# Mutational analysis of a minibinder against a DinB superfamily protein

The target is a DinB superfamily protein.

Target sequence: MTIERHEPATTAGERTMLEGWLEYHRQTLAWKCEGLTDAQLRTASVEPSELSLMGLVRHMAEVERGWFRKVLAAEDSDPIYYTEEDPDGEFHLSETDTWEEAYATWQAEIECARRNAARFGLDDISEGKHRRTGERFNLRWIYTHMIEEYARHNGHADLVRERVDGATGD

Starting binder sequence: GSSSAEDDKKNAEIIREQVRRIAENEEMSDAEVLAMRFQAKRLAKKYKGGNPEAAAEALASLFSIKDEADKKPILPLVKEVLSN

Backbone model:
């Protein structure tokens, strides 16, 4: 039941350390969502912010998808939750949105991310381009950015979780 | 008419069968199969009373399903769920 987090190796090659930090943060977000009801997971507990734990998981699914499908692997993939009409749609939960769906979707995007990343070395340039800038990125850059995204949002998750049920820890 | 519970069970079984067929052709992992089953239910409910073609296209897009043979069963499935 408890998510097991694997701390990164302290002495390893660059790729192993980058992957270790990314996996640690993926596990940390999952760990922050453990033991809560659907109602708690949906709660934007730090007003005026719209951030909820379920919303953060939906957001990280989108971030995984954008970098590892569209940019890295040049897949023609649409966003899951947001649209032009609702650019923050991942945080605007409807009655049809469930935790089970959000978690399963996020895990599937992580598996796709691992599969796609396995085809690249750290210095290999992405097959696709960033939608807004047209830039391409090597895998090293994408891994580093993913760690930054997760670290920032896990900090958000810490505060959201604490306000929901008082649980702390990083 | 069938009961609401009987319709839900029938729809769940139809979704599982169609996802299984797609998973075999697209070589989807177990996690991807589970995610697709949940996303099919979510999109069907979201578009209930609305545009079934949009729901089916959204589901195909989510899983990068490009093969027309694999896309074919998605629309009828979505329409059946949306009509209930």
């Amino acid at each position: 039941m408890t998510i097991e987090r694997h701390e990164p190796a302290t002495t390893a090659g660059e790729r192993t350390m980058l992957e270790g930090w990314l996996e640690y943060h993926r596990q940390t977000l999952a760990w922050k969502c453990e033991g809560l009801t659907d109602a708690q997971l949906r709660t934007a507990s730090v007003e005026p912010s719209e951030l909820s734990l379920m919303g953060l998981v939906r957001h990280m699914a989108e971030v995984e998808r954008g970098w590892f499908r569209k940019v890295l692997a040049a897949e023609d993939s649409d966003p899951i939750y947001y649209t032009e009409e609702d650019p923050d749609g991942e945080f605007h939960l409807s009655e049809t949105d469930t935790w089970e769906e959000a978690y399963a979707t996020w895990q599937a995007e992580i598996e796709c991310a691992r599969r796609n990343a396995a085809r690249f070395g750290l210095d290999d340039i992405s097959e696709g381009k960033h939608r807004r800038t047209g830039e391409r990125f090597n895998l090293r850059w994408i891994y580093t950015h993913m760690i930054e995204e997760y670290a920032r949002h896990n900090g958000h998750a810490d505060l959201v979780r604490e306000r929901v049920d008082g649980a702390t820890g990083d | 008419g069938s009961s609401s519970a009987e319709d839900d069970k029938k729809n769940a079984e139809i979704i599982r069968e169609q996802v299984r067929r797609i998973a075999e052709n697209e070589e989807m992992s177990d996690a991807e199969v589970l995610a697709m089953r949940f996303q099919a239910k979510r999109l069907a409910k979201k578009y209930k009373g609305g545009n079934p073609e949009a729901a089916a296209e959204a589901l195909a897009s989510l899983f990068s399903i490009k093969d027309e043979a694999d896309k074919k069963p998605i629309l009828p499935l979505v329409k059946e769920v949306l009509s209930n």

All structures and outcomes here reflect how a structure prediction model sees the interface, and none is a laboratory measurement.

## Step 1: A31V

The A31V mutation ranks about the same as the starting design and is not carried forward. In binder helix 2, A31 only grazes target A104, A108 and E111. The larger valine rests against target Q107 and E111, but binder K45 loses its contact with target T96. The gain and the loss may offset each other.

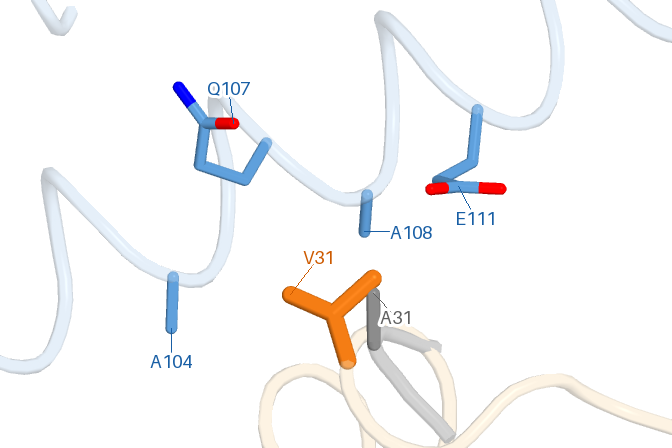
A31V beside target A104, Q107, A108 and E111, with the old side chain in gray, the new one in orange and target residues in blue. Here and below, any dashes link polar atoms that lie close in one sampled model; only those that persist from model to model count as bonds in the text.

## Step 2: R42T

R42T is predicted to be severely damaging. In the parent sequence, R42 extends from helix 2 to lie against target Y81 and E101, whereas the threonine variant cannot be placed on the target with confidence. A short, branched side chain probably lacks both the reach to cover the tyrosine and the positive charge that suits the glutamate. R42 is retained.

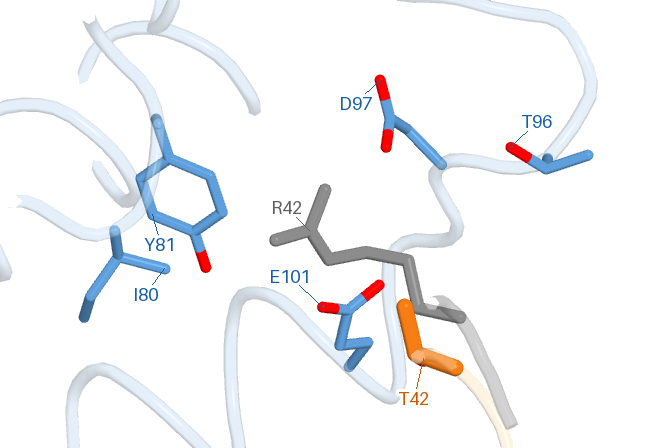
R42T with target I80, Y81, T96, D97 and E101.

## Step 3: A31E/F38Y/R42E

A31E/F38Y/R42E ranks far worse than the parent sequence and is discarded. All three positions lie in helix 2, where A31 is near target E111, F38 lies against target E100, E101 and A104, and R42 meets target Y81 and E101. The variant has no reliable binding mode. Two new glutamates facing an acidic surface suggest charge repulsion, although their effects cannot be separated from that of the added tyrosine hydroxyl.

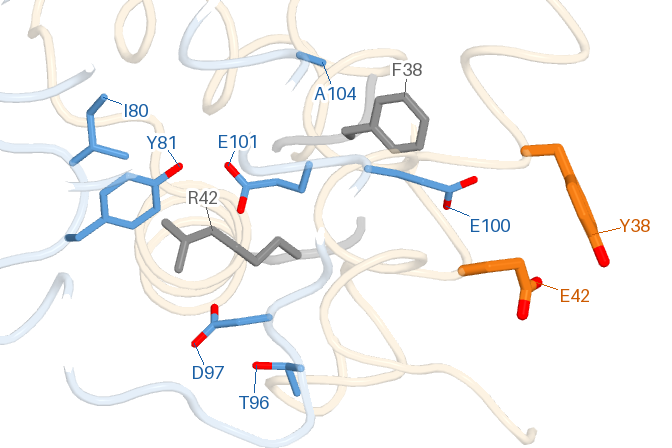
F38Y and R42E, overlaid on the parent pose, with target Y81, E100, E101 and A104.

## Step 4: S64N

S64N is predicted to be advantageous, and the variant becomes the parent sequence. S64, in a binder loop, forms a hydrogen bond with target E75, while asparagine sits against the same glutamate without that bond. The larger amide may fit this polar site better, but the contacts alone do not make the reason clear.

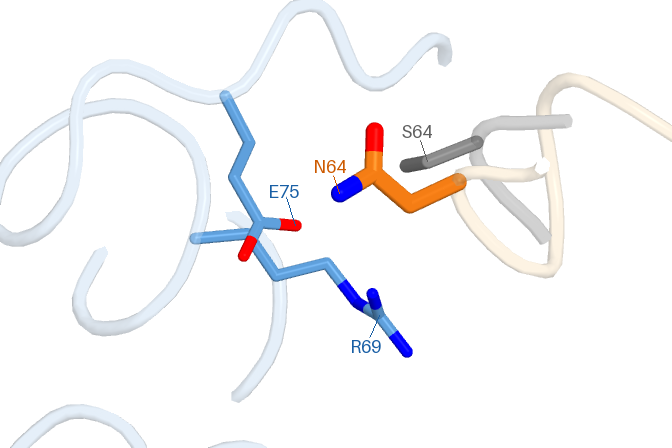
S64N with target R69 and E75.

## Step 5: R21S/V33A/N64S

With R21S/V33A/N64S, the design ranks worse, so the parent sequence stands. Binder positions 21 in helix 1 and 33 in helix 2 make no lasting contact with the target before or after mutation. The restored S64 both touches target E75 and hydrogen-bonds to it. The decline is consistent with undoing step 4, although the other two mutations may contribute. Regaining a hydrogen bond does not by itself ensure a better design.

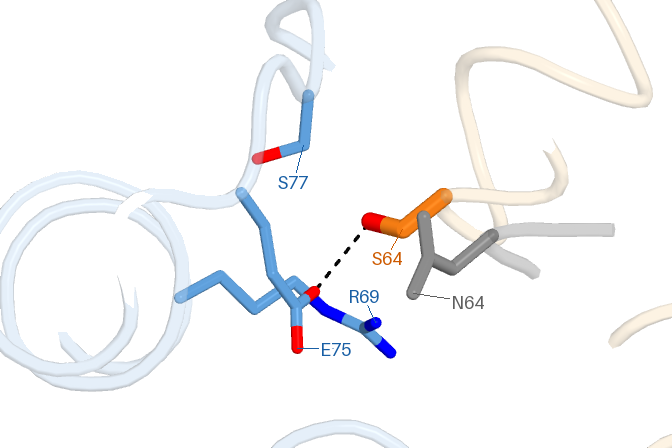
N64S with target R69, E75 and S77.

## Step 6: A31T/Q39M/S61V

A31T/Q39M/S61V is predicted to be highly damaging and is not kept. In the parent sequence, Q39 of helix 2 hydrogen-bonds to target E101 and T105, the backbone of S61 in helix 3 bonds to target R65, and A31 makes only glancing contact. The variant's position on the target is uncertain. Methionine cannot reproduce the hydrogen bonds of an amide, and β-branched threonine and valine are less suited to helices than alanine is. Any of the three mutations could be responsible.

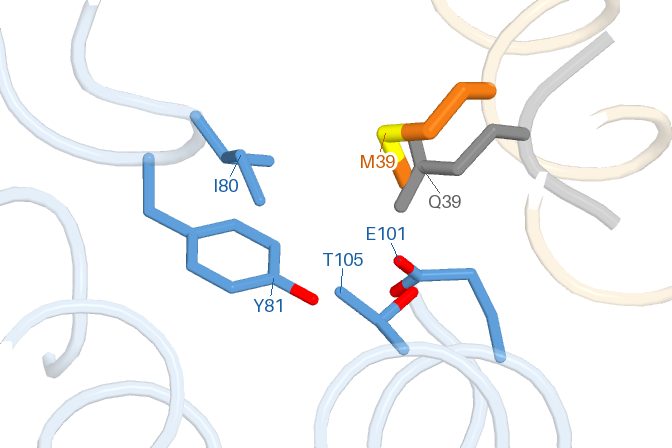
Q39M with target I80, Y81, E101 and T105.

## Step 7: F38L/Q39R/R42K

The F38L/Q39R/R42K variant ranks far worse and is set aside. It alters three helix 2 residues that converge on target E101, and no dependable complex is predicted. In the current parent sequence, R42 also hydrogen-bonds to the backbone of target I80. Lysine keeps the charge but lacks arginine's flat group of hydrogen-bond donors, and R39 may be too long to bridge target E101 and T105 as glutamine does. The contribution of each mutation is unresolved.

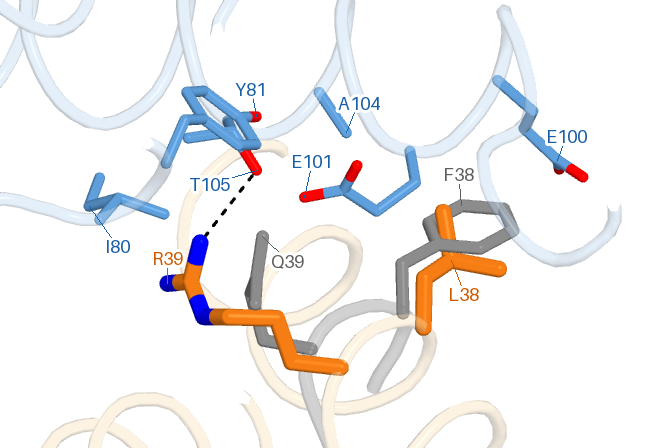
Q39R and F38L with target Y81, E100, E101, A104 and T105.

## Step 8: E32G/F38L/L62E

For E32G/F38L/L62E, the predicted damage is large, and the parent sequence is unchanged. Binder E32 in helix 2 normally lies against target A108 and forms a salt bridge with target R115. Binder L62 in helix 3 rests on target I80 and bonds through its backbone to target R65. The variant finds no convincing placement. Glycine removes the salt-bridging side chain and may loosen the helix, while E62 would put a charge against a nonpolar residue. Both explanations are plausible, but neither is isolated from the other or from F38L.

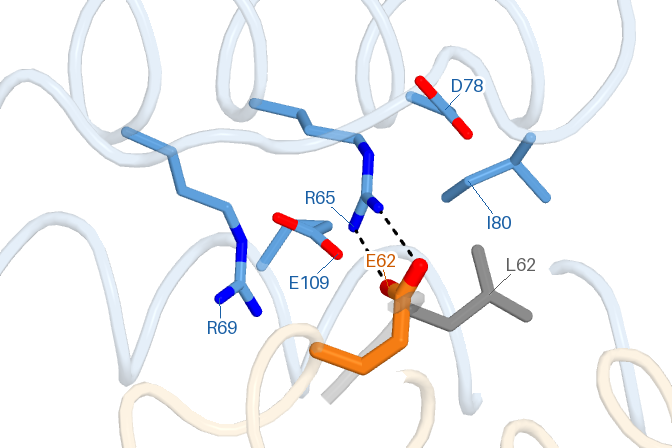
L62E with target R65, R69, D78, I80 and E109.

## Step 9: S61Y

S61Y ranks far worse than the parent sequence, which keeps its serine. This helix 3 residue approaches closely enough for its backbone to hydrogen-bond to target R65, and with tyrosine the binder no longer docks reliably. Although a backbone bond requires no particular side chain, a bulky ring may prevent the close approach. The valine-containing variant of step 6 is compatible with this reading.

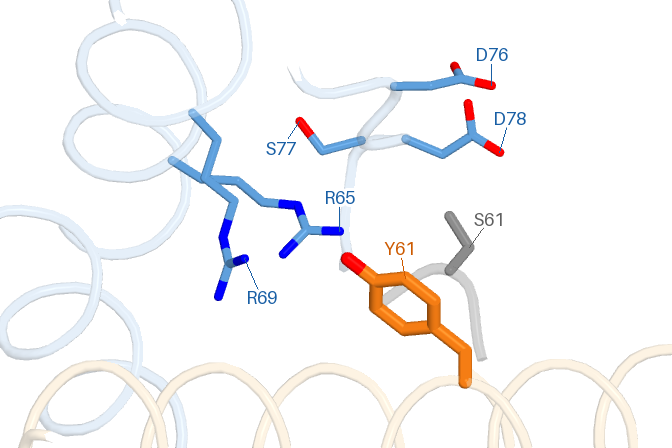
S61Y, overlaid on the parent pose, with target R65, R69, D76, S77 and D78.

## Step 10: E32R

The charge reversal E32R is predicted to be strongly damaging and is rejected. Binder E32 contacts target A108 and pairs with target R115, whereas the arginine variant yields no trustworthy interface. The likely cause is that an attractive pair becomes two neighboring positive charges. Much of the target surface facing helix 2 is acidic, but this position appears to need a match to the local basic residue.

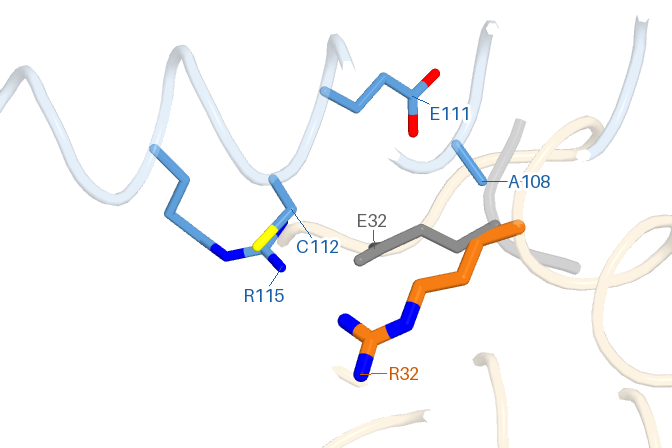
E32R with target A108, E111, C112 and R115.

## Step 11: K66Y

K66Y ranks far worse and is not adopted. K66 sits in a binder loop and only brushes target D76, yet its replacement leaves the complex poorly defined. So slight a contact does not readily explain the size of the effect. Lysine may supply longer-range attraction to the acidic target loop, or tyrosine may alter the shape of the binder loop.

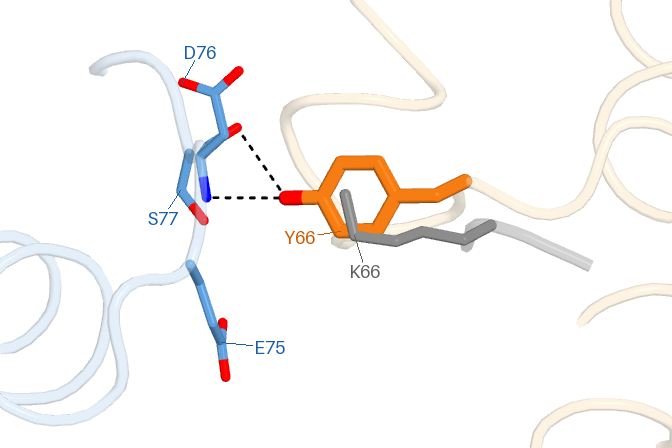
K66Y with target E75, D76 and S77.

## Step 12: E80Q

E80Q ranks better and joins S64N in the parent sequence. Binder position 80 lies in helix 4 and has no persistent target contact as either glutamate or glutamine. Elsewhere, binder N64 loses its contact with target E75, so the contacts do not account for the improvement. Removing a negative charge might reduce general repulsion from the acidic target or act within the binder itself.

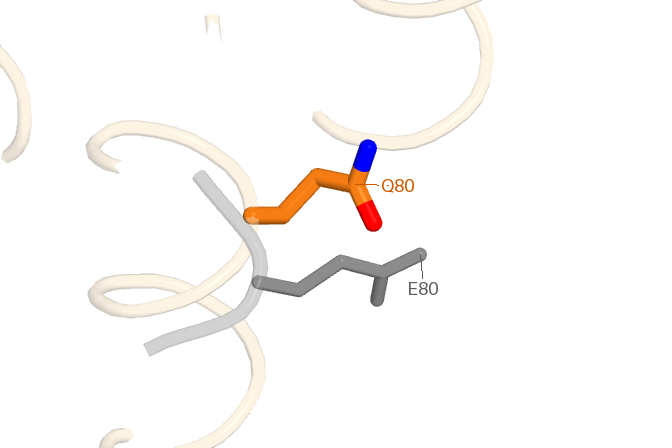
E80Q, with the previous binder overlaid on the new pose and no target residue near enough to draw.

## Step 13: E26L

E26L is predicted to be tolerated, with essentially no change in rank, and the parent sequence keeps E26. Neither side chain at this helix 1 position engages the target consistently, which fits the neutral result. Since this mutation also removes a negative charge, net charge alone is unlikely to explain step 12.

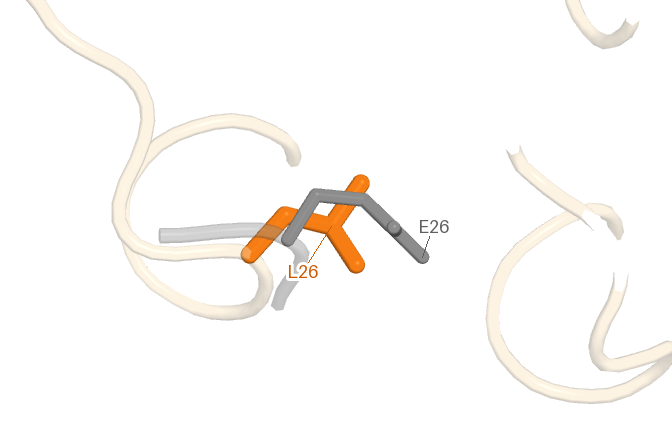
E26L, with no target residue near enough to draw.

## Step 14: E32L/A35Y/Q39Y

Combining E32L/A35Y/Q39Y gives a design that ranks far worse and is dropped. In helix 2 of the parent sequence, E32 pairs with target R115, A35 sits against target A104, and Q39 bonds to target E101 and T105. No well-supported arrangement emerges for the variant. Leucine cannot form the salt bridge, and two tyrosines probably crowd the closely apposed helices, though no single mutation can be assigned the loss.

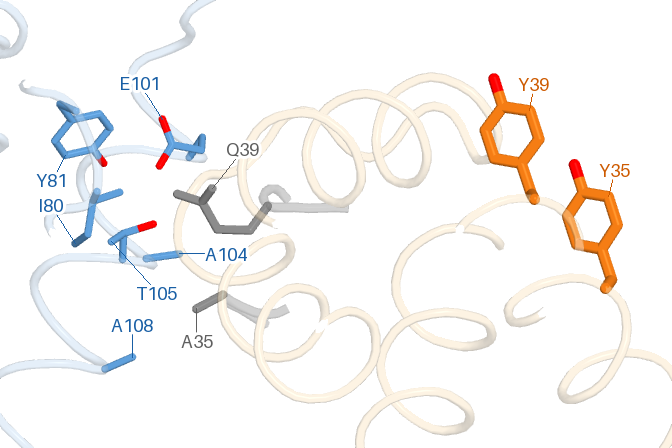
A35Y and Q39Y, overlaid on the parent pose, with target Y81, E101, A104, T105 and A108.

## Step 15: A31V/V33A/F38L

A31V/V33A/F38L is predicted to be strongly advantageous, and all three helix 2 mutations enter the parent sequence. Where A31 contacts only target Q107, V31 reaches target Q107, A108 and E111. L38 keeps the contacts of F38 with target E100 and E101 but gives up target A104. Binder position 33 has no stable target contact in either form.

More bulk at position 31 and less at position 38 may let the helix seat more evenly. However, A31V alone is neutral on the starting design, and V33A and F38L otherwise appear only in combinations that rank worse or far worse. The gain can therefore be credited only to the set, in this background.

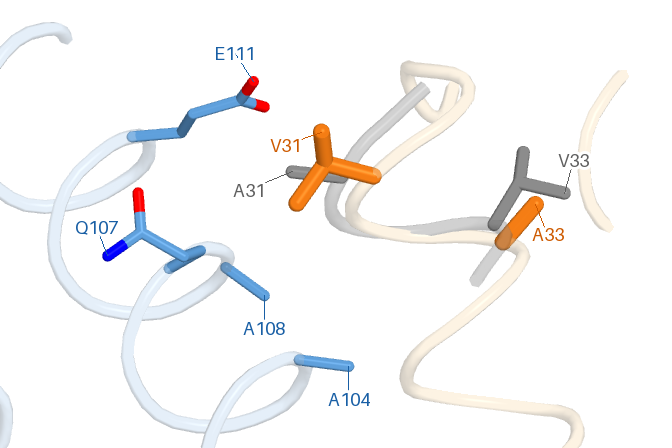
A31V and V33A with target A104, Q107, A108 and E111.

## Step 16: L38K

L38K ranks far worse, so leucine stays. Binder L38 lies against target E100 and E101, and although lysine might seem a natural partner for them, the variant cannot be positioned reliably. Both phenylalanine and leucine support an interface here, which suggests that this helix 2 site relies on nonpolar packing against the carbon portions of the glutamates.

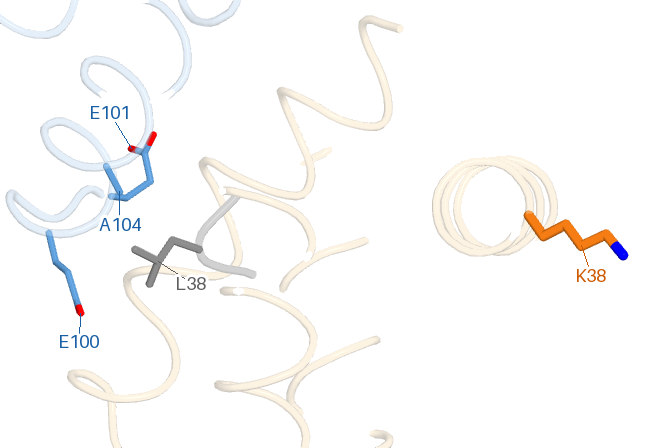
L38K, overlaid on the parent pose, with target E100, E101 and A104.

## Step 17: A35K

A35K is predicted to be very damaging and is not carried forward. Binder A35 meets target A104, an alanine pairing that lets helix 2 come close to the target helix. With lysine, the prediction settles on no clear binding mode. A long, charged side chain probably has no room here, in line with the crowding proposed for tyrosine in step 14.

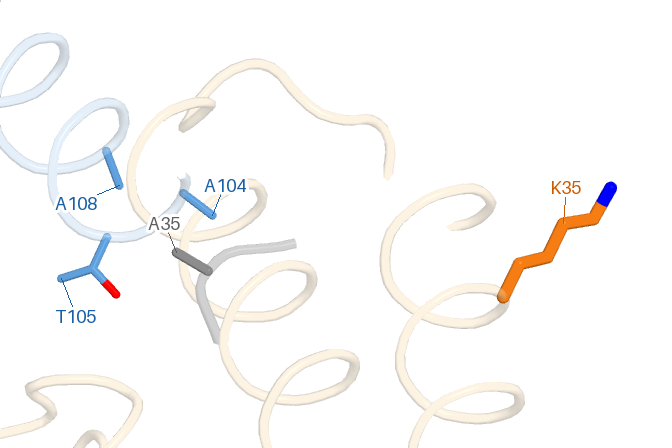
A35K, overlaid on the parent pose, with target A104, T105 and A108.

## Step 18: D30K

D30K ranks far worse than the parent sequence and is discarded. Neither residue at binder position 30 maintains contact with the target, so the contacts offer no explanation. The position lies at the amino-terminal end of helix 2, where a negative charge generally stabilizes a helix. Lysine may unsettle the turn that presents binder V31 and E32.

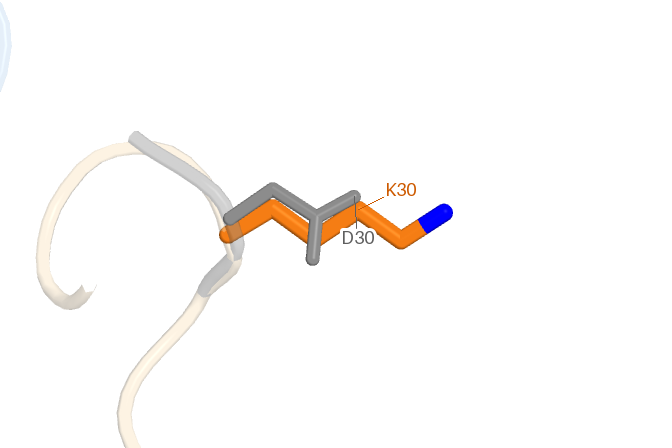
D30K, with no target residue near enough to draw.

## Final design and target preferences

The best design is that of step 15, A31V/V33A/F38L/S64N/E80Q. It ranks far better than the starting design, and its interface is predicted with confidence.

Final binder sequence: GSSSAEDDKKNAEIIREQVRRIAENEEMSDVEALAMRLQAKRLAKKYKGGNPEAAAEALASLFNIKDEADKKPILPLVKQVLSN

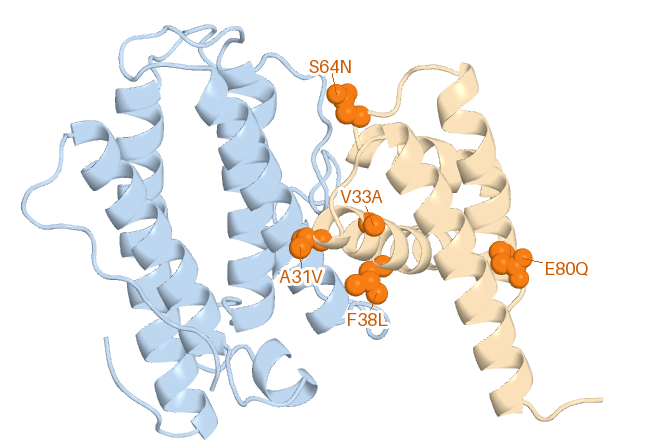
The whole final complex, with the target in pale blue, the binder in pale orange and side chains that differ from the start as orange spheres.

Binder helix 2 carries most of the modelled interface. The predictions favor a compact nonpolar face on it, with V31 against target Q107, A108 and E111, L34 and a small A35 against target A104, and L38 against target E100 and E101. Support for V31 and L38 comes from their combination with A33.

Around this face, the predictions favor polar residues matched to their local partners: an acidic E32 for target R115, the Q39 amide for target E101 and T105, and R42 for target Y81, E101 and the I80 backbone. Single mutations support E32 and R42, whereas Q39 is changed only in combinations. Binder S29 and K45 add contacts with target E111 and T96, respectively, but are never varied.

In helix 3, the favored design keeps a small S61, now bonded to target D78, and a nonpolar L62 that rests on target I80 and bonds through its backbone to target R65. Binder N64 and Q80 are also preferred, although neither holds a steady target contact in the final complex.

The predictions argue against a bulky ring at binder position 61, lysine at 35 or 38, charge reversal at 32 and shortening R42 to threonine. They also favor keeping binder D30 and K66, which shows that a residue with little or no target contact is not necessarily free to change.